The target is a Nudix hydrolase domain-containing protein from a flowering plant (Mesangiospermae), and the sequence used here may represent a single domain.

Target sequence: MEQNAAKPPAPRVAVVLFLLKDESVLLGRRCSSVGDSTFALPGGHLEFGESFEECAARELKEETGLEINKTELLTVTNNVFLEEPKPCHYVTVFLRANLADPEQVPQNLEPEKCYGWDWYAWDNLPNPLFLPLEKMVKSGFNPFPDH

The binding site is built from loops and neighboring strands. It includes target segments R30 to D36 and L109 to Y115, together with P9, R12, H45 and residues from P85 to Y90. The binder is a 94-residue minibinder.

Starting sequence: LRIEVKLRGEPTEEDVRRAERLARKAAEEHPNDAEKMKDAFAKHYEDEGYEVKQARVVPDQDAEPEDGIYVGYVGVVDKKTGKELQVVVKIIPN

In silico complex, binder last:
């Protein structure tokens, strides 16, 4: 007998990274049922047993091949998307880091999920931003040190 | 099967139709086998005169595993014209 009652989707924890270089941040355009074609930070789901730093480093390496220095926790947000096509709920942990070697160049290693990665100056961000990032920017948040 | 196609580059309508046709063929030949589906998808593009630079097929991480939905990618170059395309397909069972 099939279950007719749908369980509400469980909240998921995402870890995303403000990877900074000069006055720019790494963004990629999402290829996803959630936030398709919007610009977002690299990151992904926290896995069992990982620290936030481990998750961010793993996801960045998997998505771009890039390696980073020590991360810093910036903030946590709670994002609920009730709109179609699919409701979801993310507790999003925002970290900051710099490249371990500033001469590294991002690759697009998971092209089914992302159209590509580029550096965008913080004072000239692309549009449209993925909603969690857009909300942070509109609130006046600045991921760079001394701001 | 329903095939949703997104192409990157400067695709024509023929490029879209080819992507749908070749993805459908690969998925029908190798249902529920992502690795074989990937190999077939790449091979079919090669048979149509493309060089395949990269290929991936993975289960759709935004779907439940039992839904049987796959996302496929090929990065290709038309050997005659040098035209580059990136092909993303979502393969949805009926």
């Amino acid at each position: 007998m099939e279950q007719n009652a749908a369980k509400p989707p469980a909240p998921r924890v995402a870890v995303v990274l403000f990877l900074l270089k000069d006055e720019s941040v790494l963004l990629g355009r999402r290829c996803s049922s959630v936030g398709d074609s919007t610009f977002a930070l690299p990151g992904g789901h926290l896995e069992f047993g990982e620290s936030f730093e481990e998750c961010a480093a793993r996801e960045l390496k998997e998505e771009t091949g890039l390696e980073i220095n020590k991360t810093e926790l910036l903030t946590v947000t709670n994002n609920v998307f009730l709109e179609e096509p699919k409701p979801c709920h993310y507790v999003t942990v925002f970290l900051r880091a710099n490249l371990a070697d500033p001469e590294q160049v991002p690759q697009n290693l998971e092209p089914e999920k992302c159209y590509g990665w580029d550096w965008y100056a913080w004072d000239n961000l692309p549009n449209p931003l993925f909603l969690p990032l857009e909300k942070m920017v509109k609130s006046g948040f600045n991921p760079f040190p001394d701001h | 099967l329903r095939i949703e196609v997104k192409l990157r580059g400067e695709p024509t309508e023929e490029d879209v139709r080819r992507a749908e046709r070749l993805a459908r063929k690969a998925a029908e030949e190798h249902p529920n086998d992502a690795e074989k589906m990937k190999d077939a998808f790449a091979k079919h593009y090669e048979d149509e005169g493309y060089e395949v630079k990269q290929a991936r097929v993975v289960p759709d991480q935004d779907a439940e595993p039992e839904d049987g939905i796959y996302v496929g990618y090929v990065g290709v170059v038309d050997k005659k014209t040098g035209k580059e395309l990136q092909v993303v397909v979502k393969i949805i069972p009926n």

At the outset, the binder's second and third strands lie against target P111 and E112, and binder K6 forms a salt bridge with target D36. Each step mutates the template, meaning the best design so far, and mutations always refer to the binder. All structures are predicted, and every verdict on binding is computed from them rather than measured.

## Step 1: G9S, R56G and Q61D

Binder G9, in a loop, has no consistent target contact. On strand 2, R56 rests against target P111 and forms a salt bridge with E112, while loop residue Q61 hydrogen-bonds to target K113. Predicted binding after G9S, R56G and Q61D is worse than that of the template, which is retained.

The variant cannot be placed reliably on the target. Lost arginine packing or a strand loosened by glycine may contribute, but the mutations cannot be judged separately.

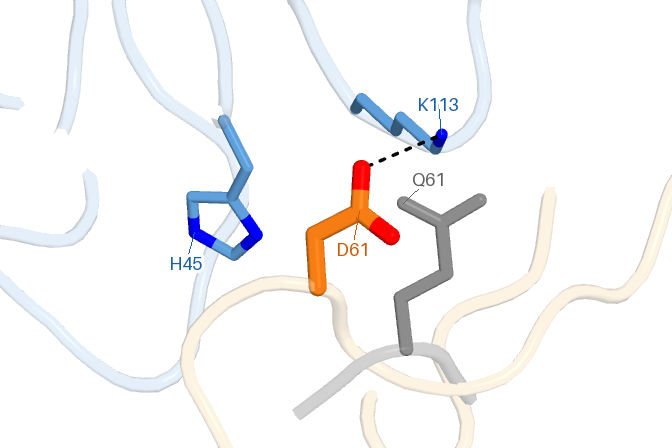
Q61D is shown with target H45 and K113, with the old side chain in gray, the new one in orange and target residues in blue. Throughout, dashed lines are the polar contacts of just the one model drawn; the description keeps to bonds found in a majority of the models.

## Step 2: K90M

Binder K90, on strand 4, only grazes target S33. Applied to the template, K90M is predicted to favor binding and is carried forward.

The methionine packs against target S32 and S33, suggesting that a flexible, uncharged chain fits this loop better than lysine. Elsewhere, binder K6 gains contact with target Y115, although binder Q61 loses its hydrogen bond to target K113.

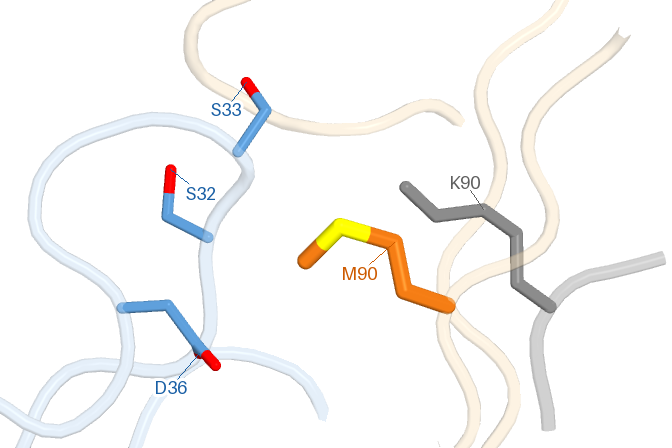
K90M is shown with target S32, S33 and D36.

## Step 3: V58R

Binder V58, on strand 2, lies against target E112. In the V58R variant, modelled recognition of the target is about equal to that of the template, so valine stays.

The arginine forms salt bridges with target E110 and E112 but also approaches the positive K113. Repulsion and the cost of stripping water from charged groups may cancel the gain.

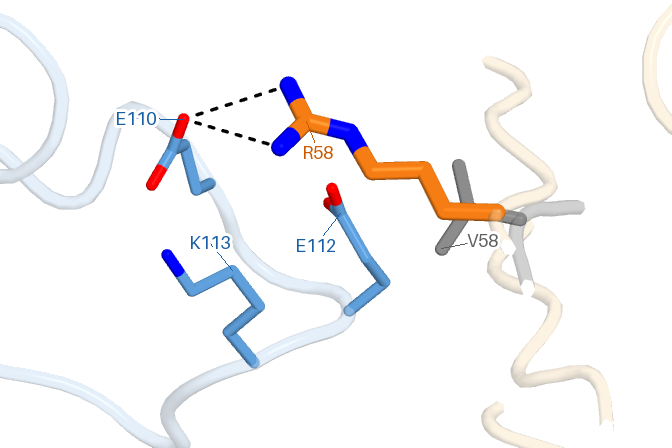
V58R is shown with target E110, E112 and K113.

## Step 4: Q54R, D60I and D67P

Binder Q54, on strand 2, makes marginal contact with target P111. In the following loop, D60 hydrogen-bonds to the side chain and backbone of target S33, and D67 touches target K86. Compared with the template, the variant carrying Q54R, D60I and D67P is predicted to bind far more weakly and is set aside.

No dependable binding arrangement emerges. Isoleucine cannot reproduce the aspartate's hydrogen bonds and proline restricts the loop, but no single cause is isolated.

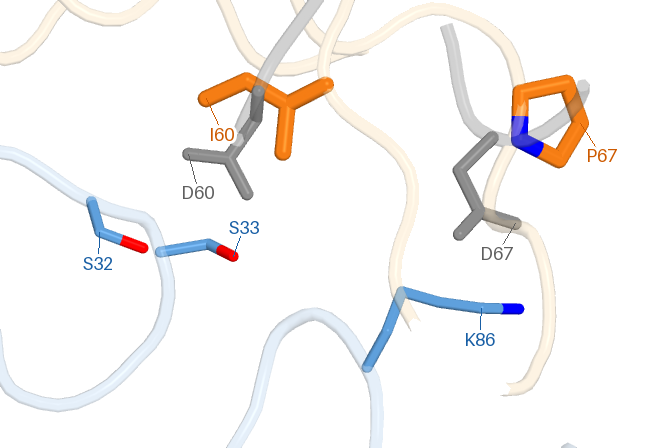
D60I and D67P are overlaid on the earlier design's pose, with target S32, S33 and K86.

## Step 5: V58S

Binder V58 still offers target E112 only a nonpolar surface. With V58S, computed binding improves relative to the template, and the serine is kept.

S58 preserves the packing and adds a hydrogen bond to target E112, while binder R56 gains contact with target E110. A small hydroxyl probably suits the carboxylate without bringing another positive charge near target K113.

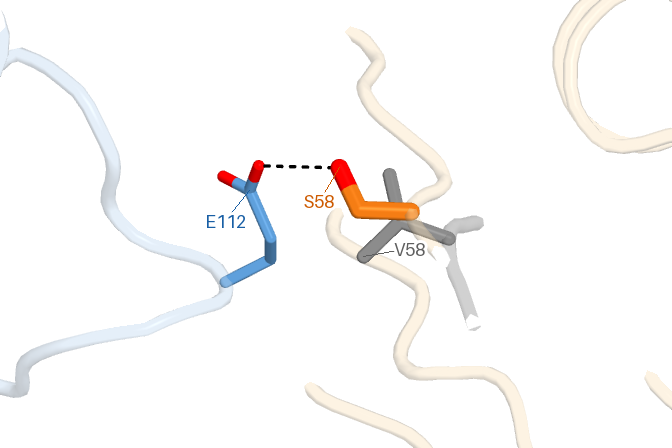
V58S is shown with target E112.

## Step 6: I69D

Binder loop residue I69 scarcely reaches target K86. The prediction is that I69D leaves binding essentially unchanged, and the template keeps isoleucine.

The aspartate forms a salt bridge with target K86, but binder D60 loses some contact with target S33, and binder D62 stops packing against target Y90. These losses may offset the new charge pair.

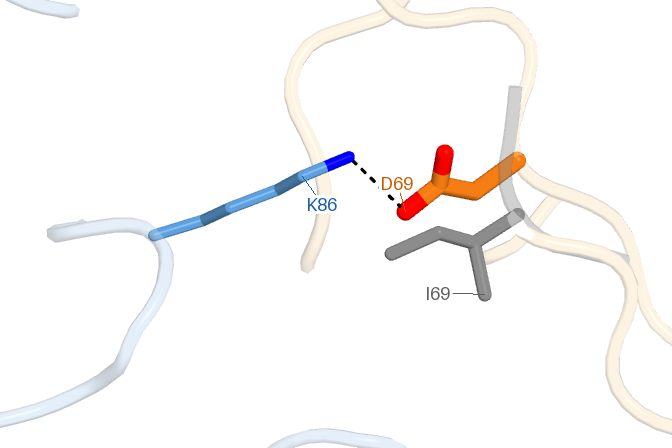
I69D is shown with target K86.

## Step 7: D60L

Binder D60 holds target S33 through hydrogen bonds to its side chain and backbone. Predicted binding after D60L is worse than that of the template, so aspartate remains.

Leucine lies against target C31, S32 and S33 without those bonds. The binder shifts, and its K6 loses the salt bridge to target D36. The polar contacts of D60 therefore appear to help position the binder.

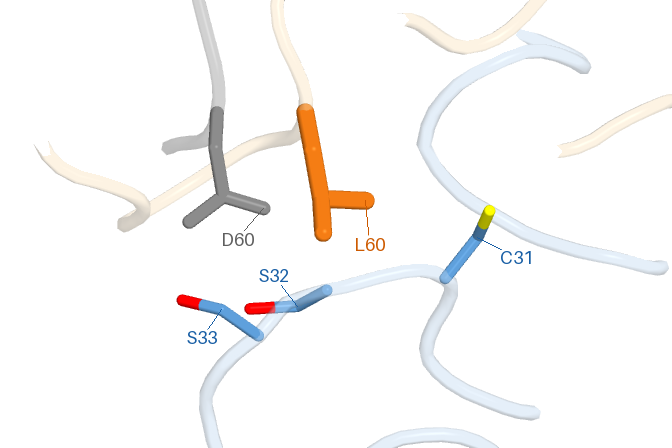
D60L is shown with target C31, S32 and S33.

## Step 8: S58F

Binder S58 both touches target E112 and hydrogen-bonds to it. Applied to the template, S58F is computed to disfavor binding and is not adopted.

Phenylalanine keeps the packing but cannot donate the hydrogen bond. Together with step 5, this suggests that the hydroxyl is worth more here than nonpolar bulk.

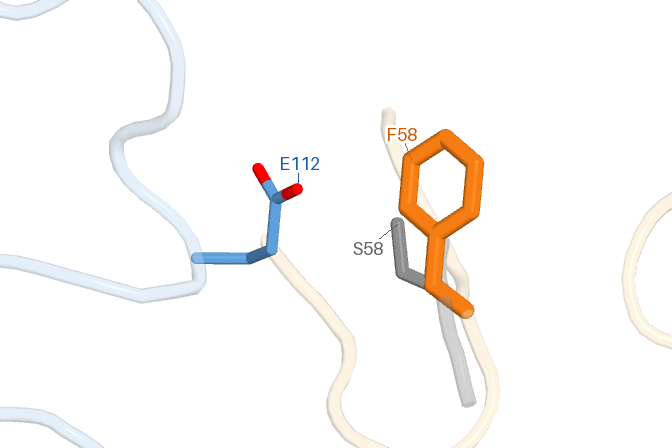
S58F is shown with target E112.

## Step 9: E64N

Binder loop residue E64 rests against target P9. In the E64N variant, predicted recognition of the target is far poorer than in the template, which stands.

Asparagine still touches target P9 and adds a hydrogen bond to the backbone of P87. However, binder D62 loses its hold on target Y90, and binder S58 no longer packs against target E112. The loop may be displaced, although these changes do not clearly account for so large a drop.

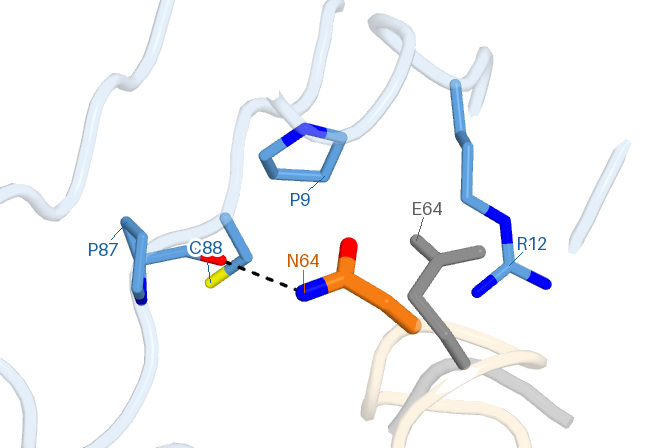
E64N is shown with target P9, R12, P87 and C88.

## Step 10: D62I

Binder loop residue D62 forms a salt bridge with target R30, hydrogen-bonds to S32 and Y90, and nestles against V34 and Y90. It also makes a backbone hydrogen bond with target R12. Against the template, modelled binding of D62I is weaker, and aspartate is retained.

Isoleucine keeps the backbone bond and contacts target V34, C88 and Y90. This packing apparently cannot replace the salt bridge and side-chain hydrogen bonds.

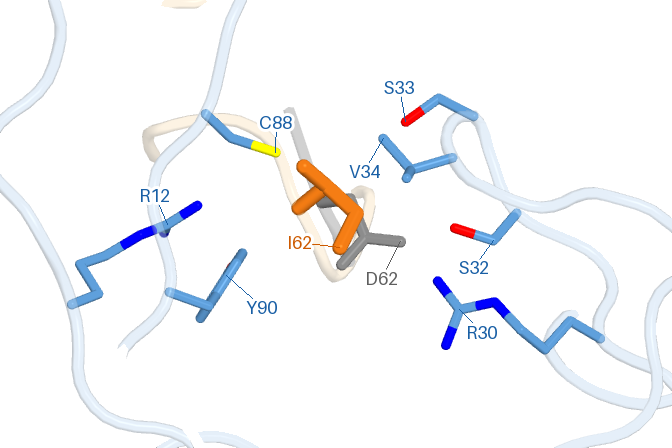
D62I is shown with target residues including R12, R30, V34, C88 and Y90.

## Step 11: D62E

D62E preserves the charge that pairs with target R30 but lengthens the side chain by one methylene group. Relative to the template, predicted binding deteriorates, so the mutation is dropped.

Glutamate maintains the bonds to target R12, R30 and Y90, yet loses the hydrogen bond to S32 and the packing against Y90. Binder S58 also loses packing with target E112. This position seems to select for length as well as charge.

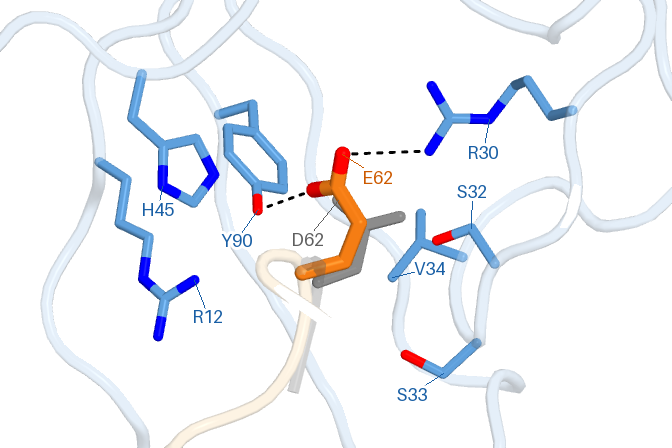
D62E is shown with target residues including R12, R30, S32, V34 and Y90.

## Step 12: R56H, A63L and E64R

Binder R56 spans target E110, P111 and E112, forming a salt bridge with the last. In the loop, A63 brushes target R12 and S33, and E64 contacts target P9. Together, R56H, A63L and E64R are expected to strengthen binding, and the variant becomes the template.

H56 lies against target P111 and E112 without the salt bridge, L63 reaches target K86, and R64 only skims target P9. Binder Q61 gains hydrogen bonds to the backbones of target C31 and K113. A better-seated loop may outweigh the lost charge pair, but no mutation can be credited alone.

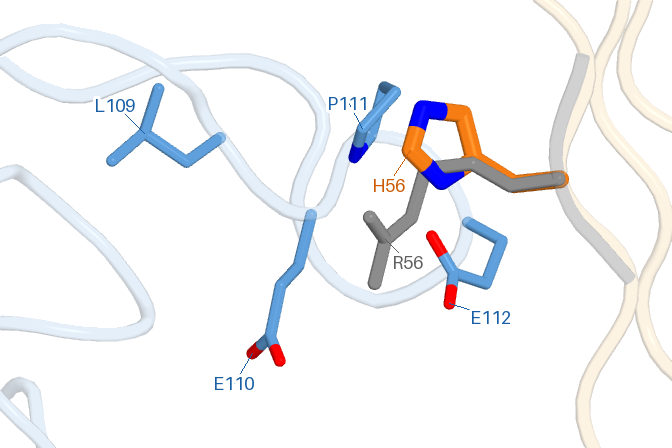
R56H is shown with target L109, E110, P111 and E112.

## Step 13: H56R, L63A and V88Y

H56R and L63A restore earlier residues at positions now touching target P111 and E112, and target K86, respectively. V88Y replaces a strand 4 valine that contacts target Y115. Predicted binding after these mutations is better than that of the template, and all are carried forward.

R56 recovers its salt bridge with target E112 and its contact with E110, while A63 gives up target K86 and binder Q61 loses its recently gained bonds. Binder Y88 lies against target Y115, plausibly offering a broader, aromatic surface. The net change over steps 12 and 13 is E64R plus V88Y, so that pair is favored, although neither is tested alone.

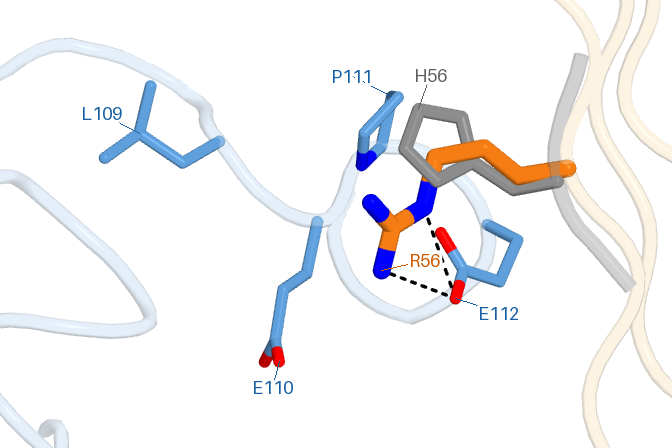
H56R is shown with target L109, E110, P111 and E112.

## Step 14: T12D, M37A and V71R

Binder T12, in a loop, and M37, in helix 2, make no lasting target contact, whereas V71 on strand 3 sits against target C31 and E112. Applied to the template, T12D, M37A and V71R are predicted to disfavor binding and are discarded.

D12 and A37 likewise make no stable contact. R71 hydrogen-bonds to the backbone of target S32, but binder D60 and M90 lose contacts with that serine, and the salt bridge from binder K6 to target D36 breaks. Arginine may crowd its neighbors, though the other mutations could also affect the binder's fold.

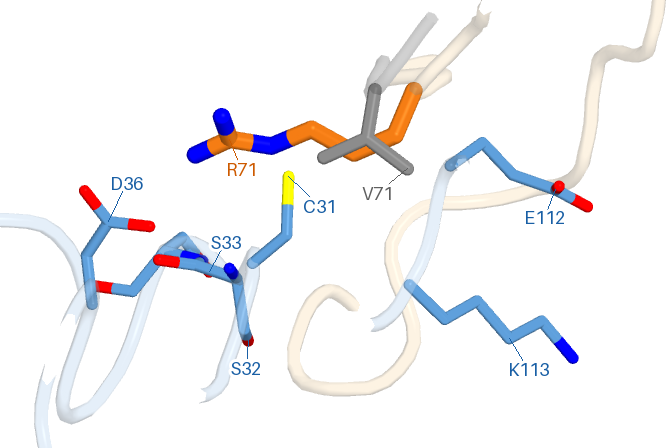
V71R is shown with target residues including C31, S32, D36 and E112.

## Step 15: D62H

Binder D62 remains engaged with target R12, R30, S32, V34 and Y90. In the D62H variant, computed recognition of the target is far poorer than in the template, which is kept.

Only the contact with target V34 survives. The bulkier ring lacks a negative charge and probably cannot fit the polar network around the aspartate.

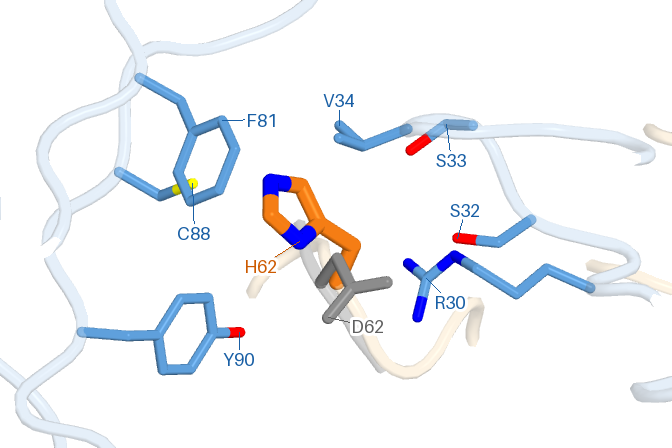
D62H is shown with target residues including R30, S32, V34 and Y90.

## Step 16: Q54E, R64I and Y73N

Binder Q54 lightly touches target P111, R64 rests on target P9, and Y73 on strand 3 covers target P111 and E112. Compared with the template, the variant carrying Q54E, R64I and Y73N is predicted to bind far more weakly and is not kept.

Its placement is too uncertain to assign contacts. Aromatic rings often pack well against proline, so losing Y73 is a plausible cause, but the other mutations may matter as much.

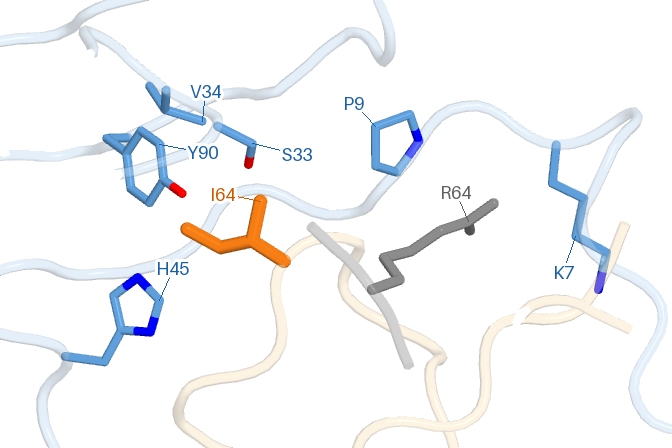
R64I is shown with target residues including K7, P9, V34 and Y90.

## The resulting design

The best design overall is the template from step 13. It carries V58S, E64R, V88Y and K90M, and its predicted binding is far better than that of the start, with a confidently modelled interface.

Final sequence: LRIEVKLRGEPTEEDVRRAERLARKAAEEHPNDAEKMKDAFAKHYEDEGYEVKQARVSPDQDARPEDGIYVGYVGVVDKKTGKELQVYVMIIPN

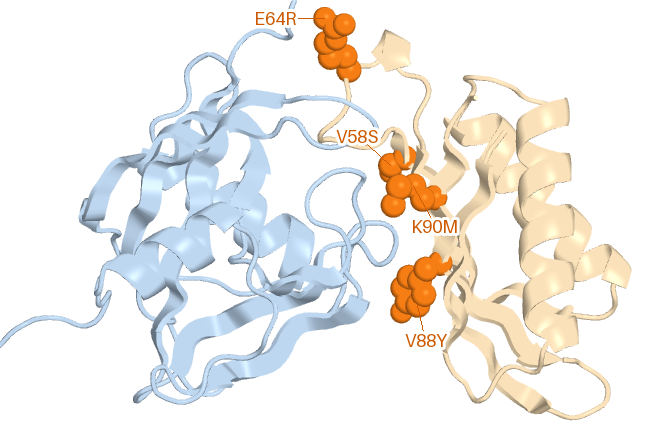
The final complex is shown with the target in pale blue, the binder in pale orange and side chains that differ from the start as orange spheres.

## What the predictions favor

The predictions favor short acidic side chains in the binder loop facing target R30 to V34. Binder D62 pairs with target R30 and hydrogen-bonds to S32 and Y90, and it outranks isoleucine, histidine and even glutamate. Binder D60 supplies hydrogen bonds to target S32 and S33.

Opposite target E110 to E112, the preferred binder has a small hydrogen-bond donor at position 58, supported by packing from R56, V71 and Y73. R56 adds a salt bridge, although histidine is tolerated there in one combination. On strand 4, methionine is favored over lysine at binder position 90, beside the target serines. Binder Y88 against target Y115 and R64 against target P9 are supported as a pair.

The changes to avoid are nonpolar replacements at binder positions 58, 60 and 62, a larger side chain at 62, and asparagine at 64. Both variants that lose the salt bridge from binder K6 to target D36 also rank lower. Added salt bridges from positions 58 and 69 bring no predicted gain, so a new contact is best judged together with what it does to the existing polar network.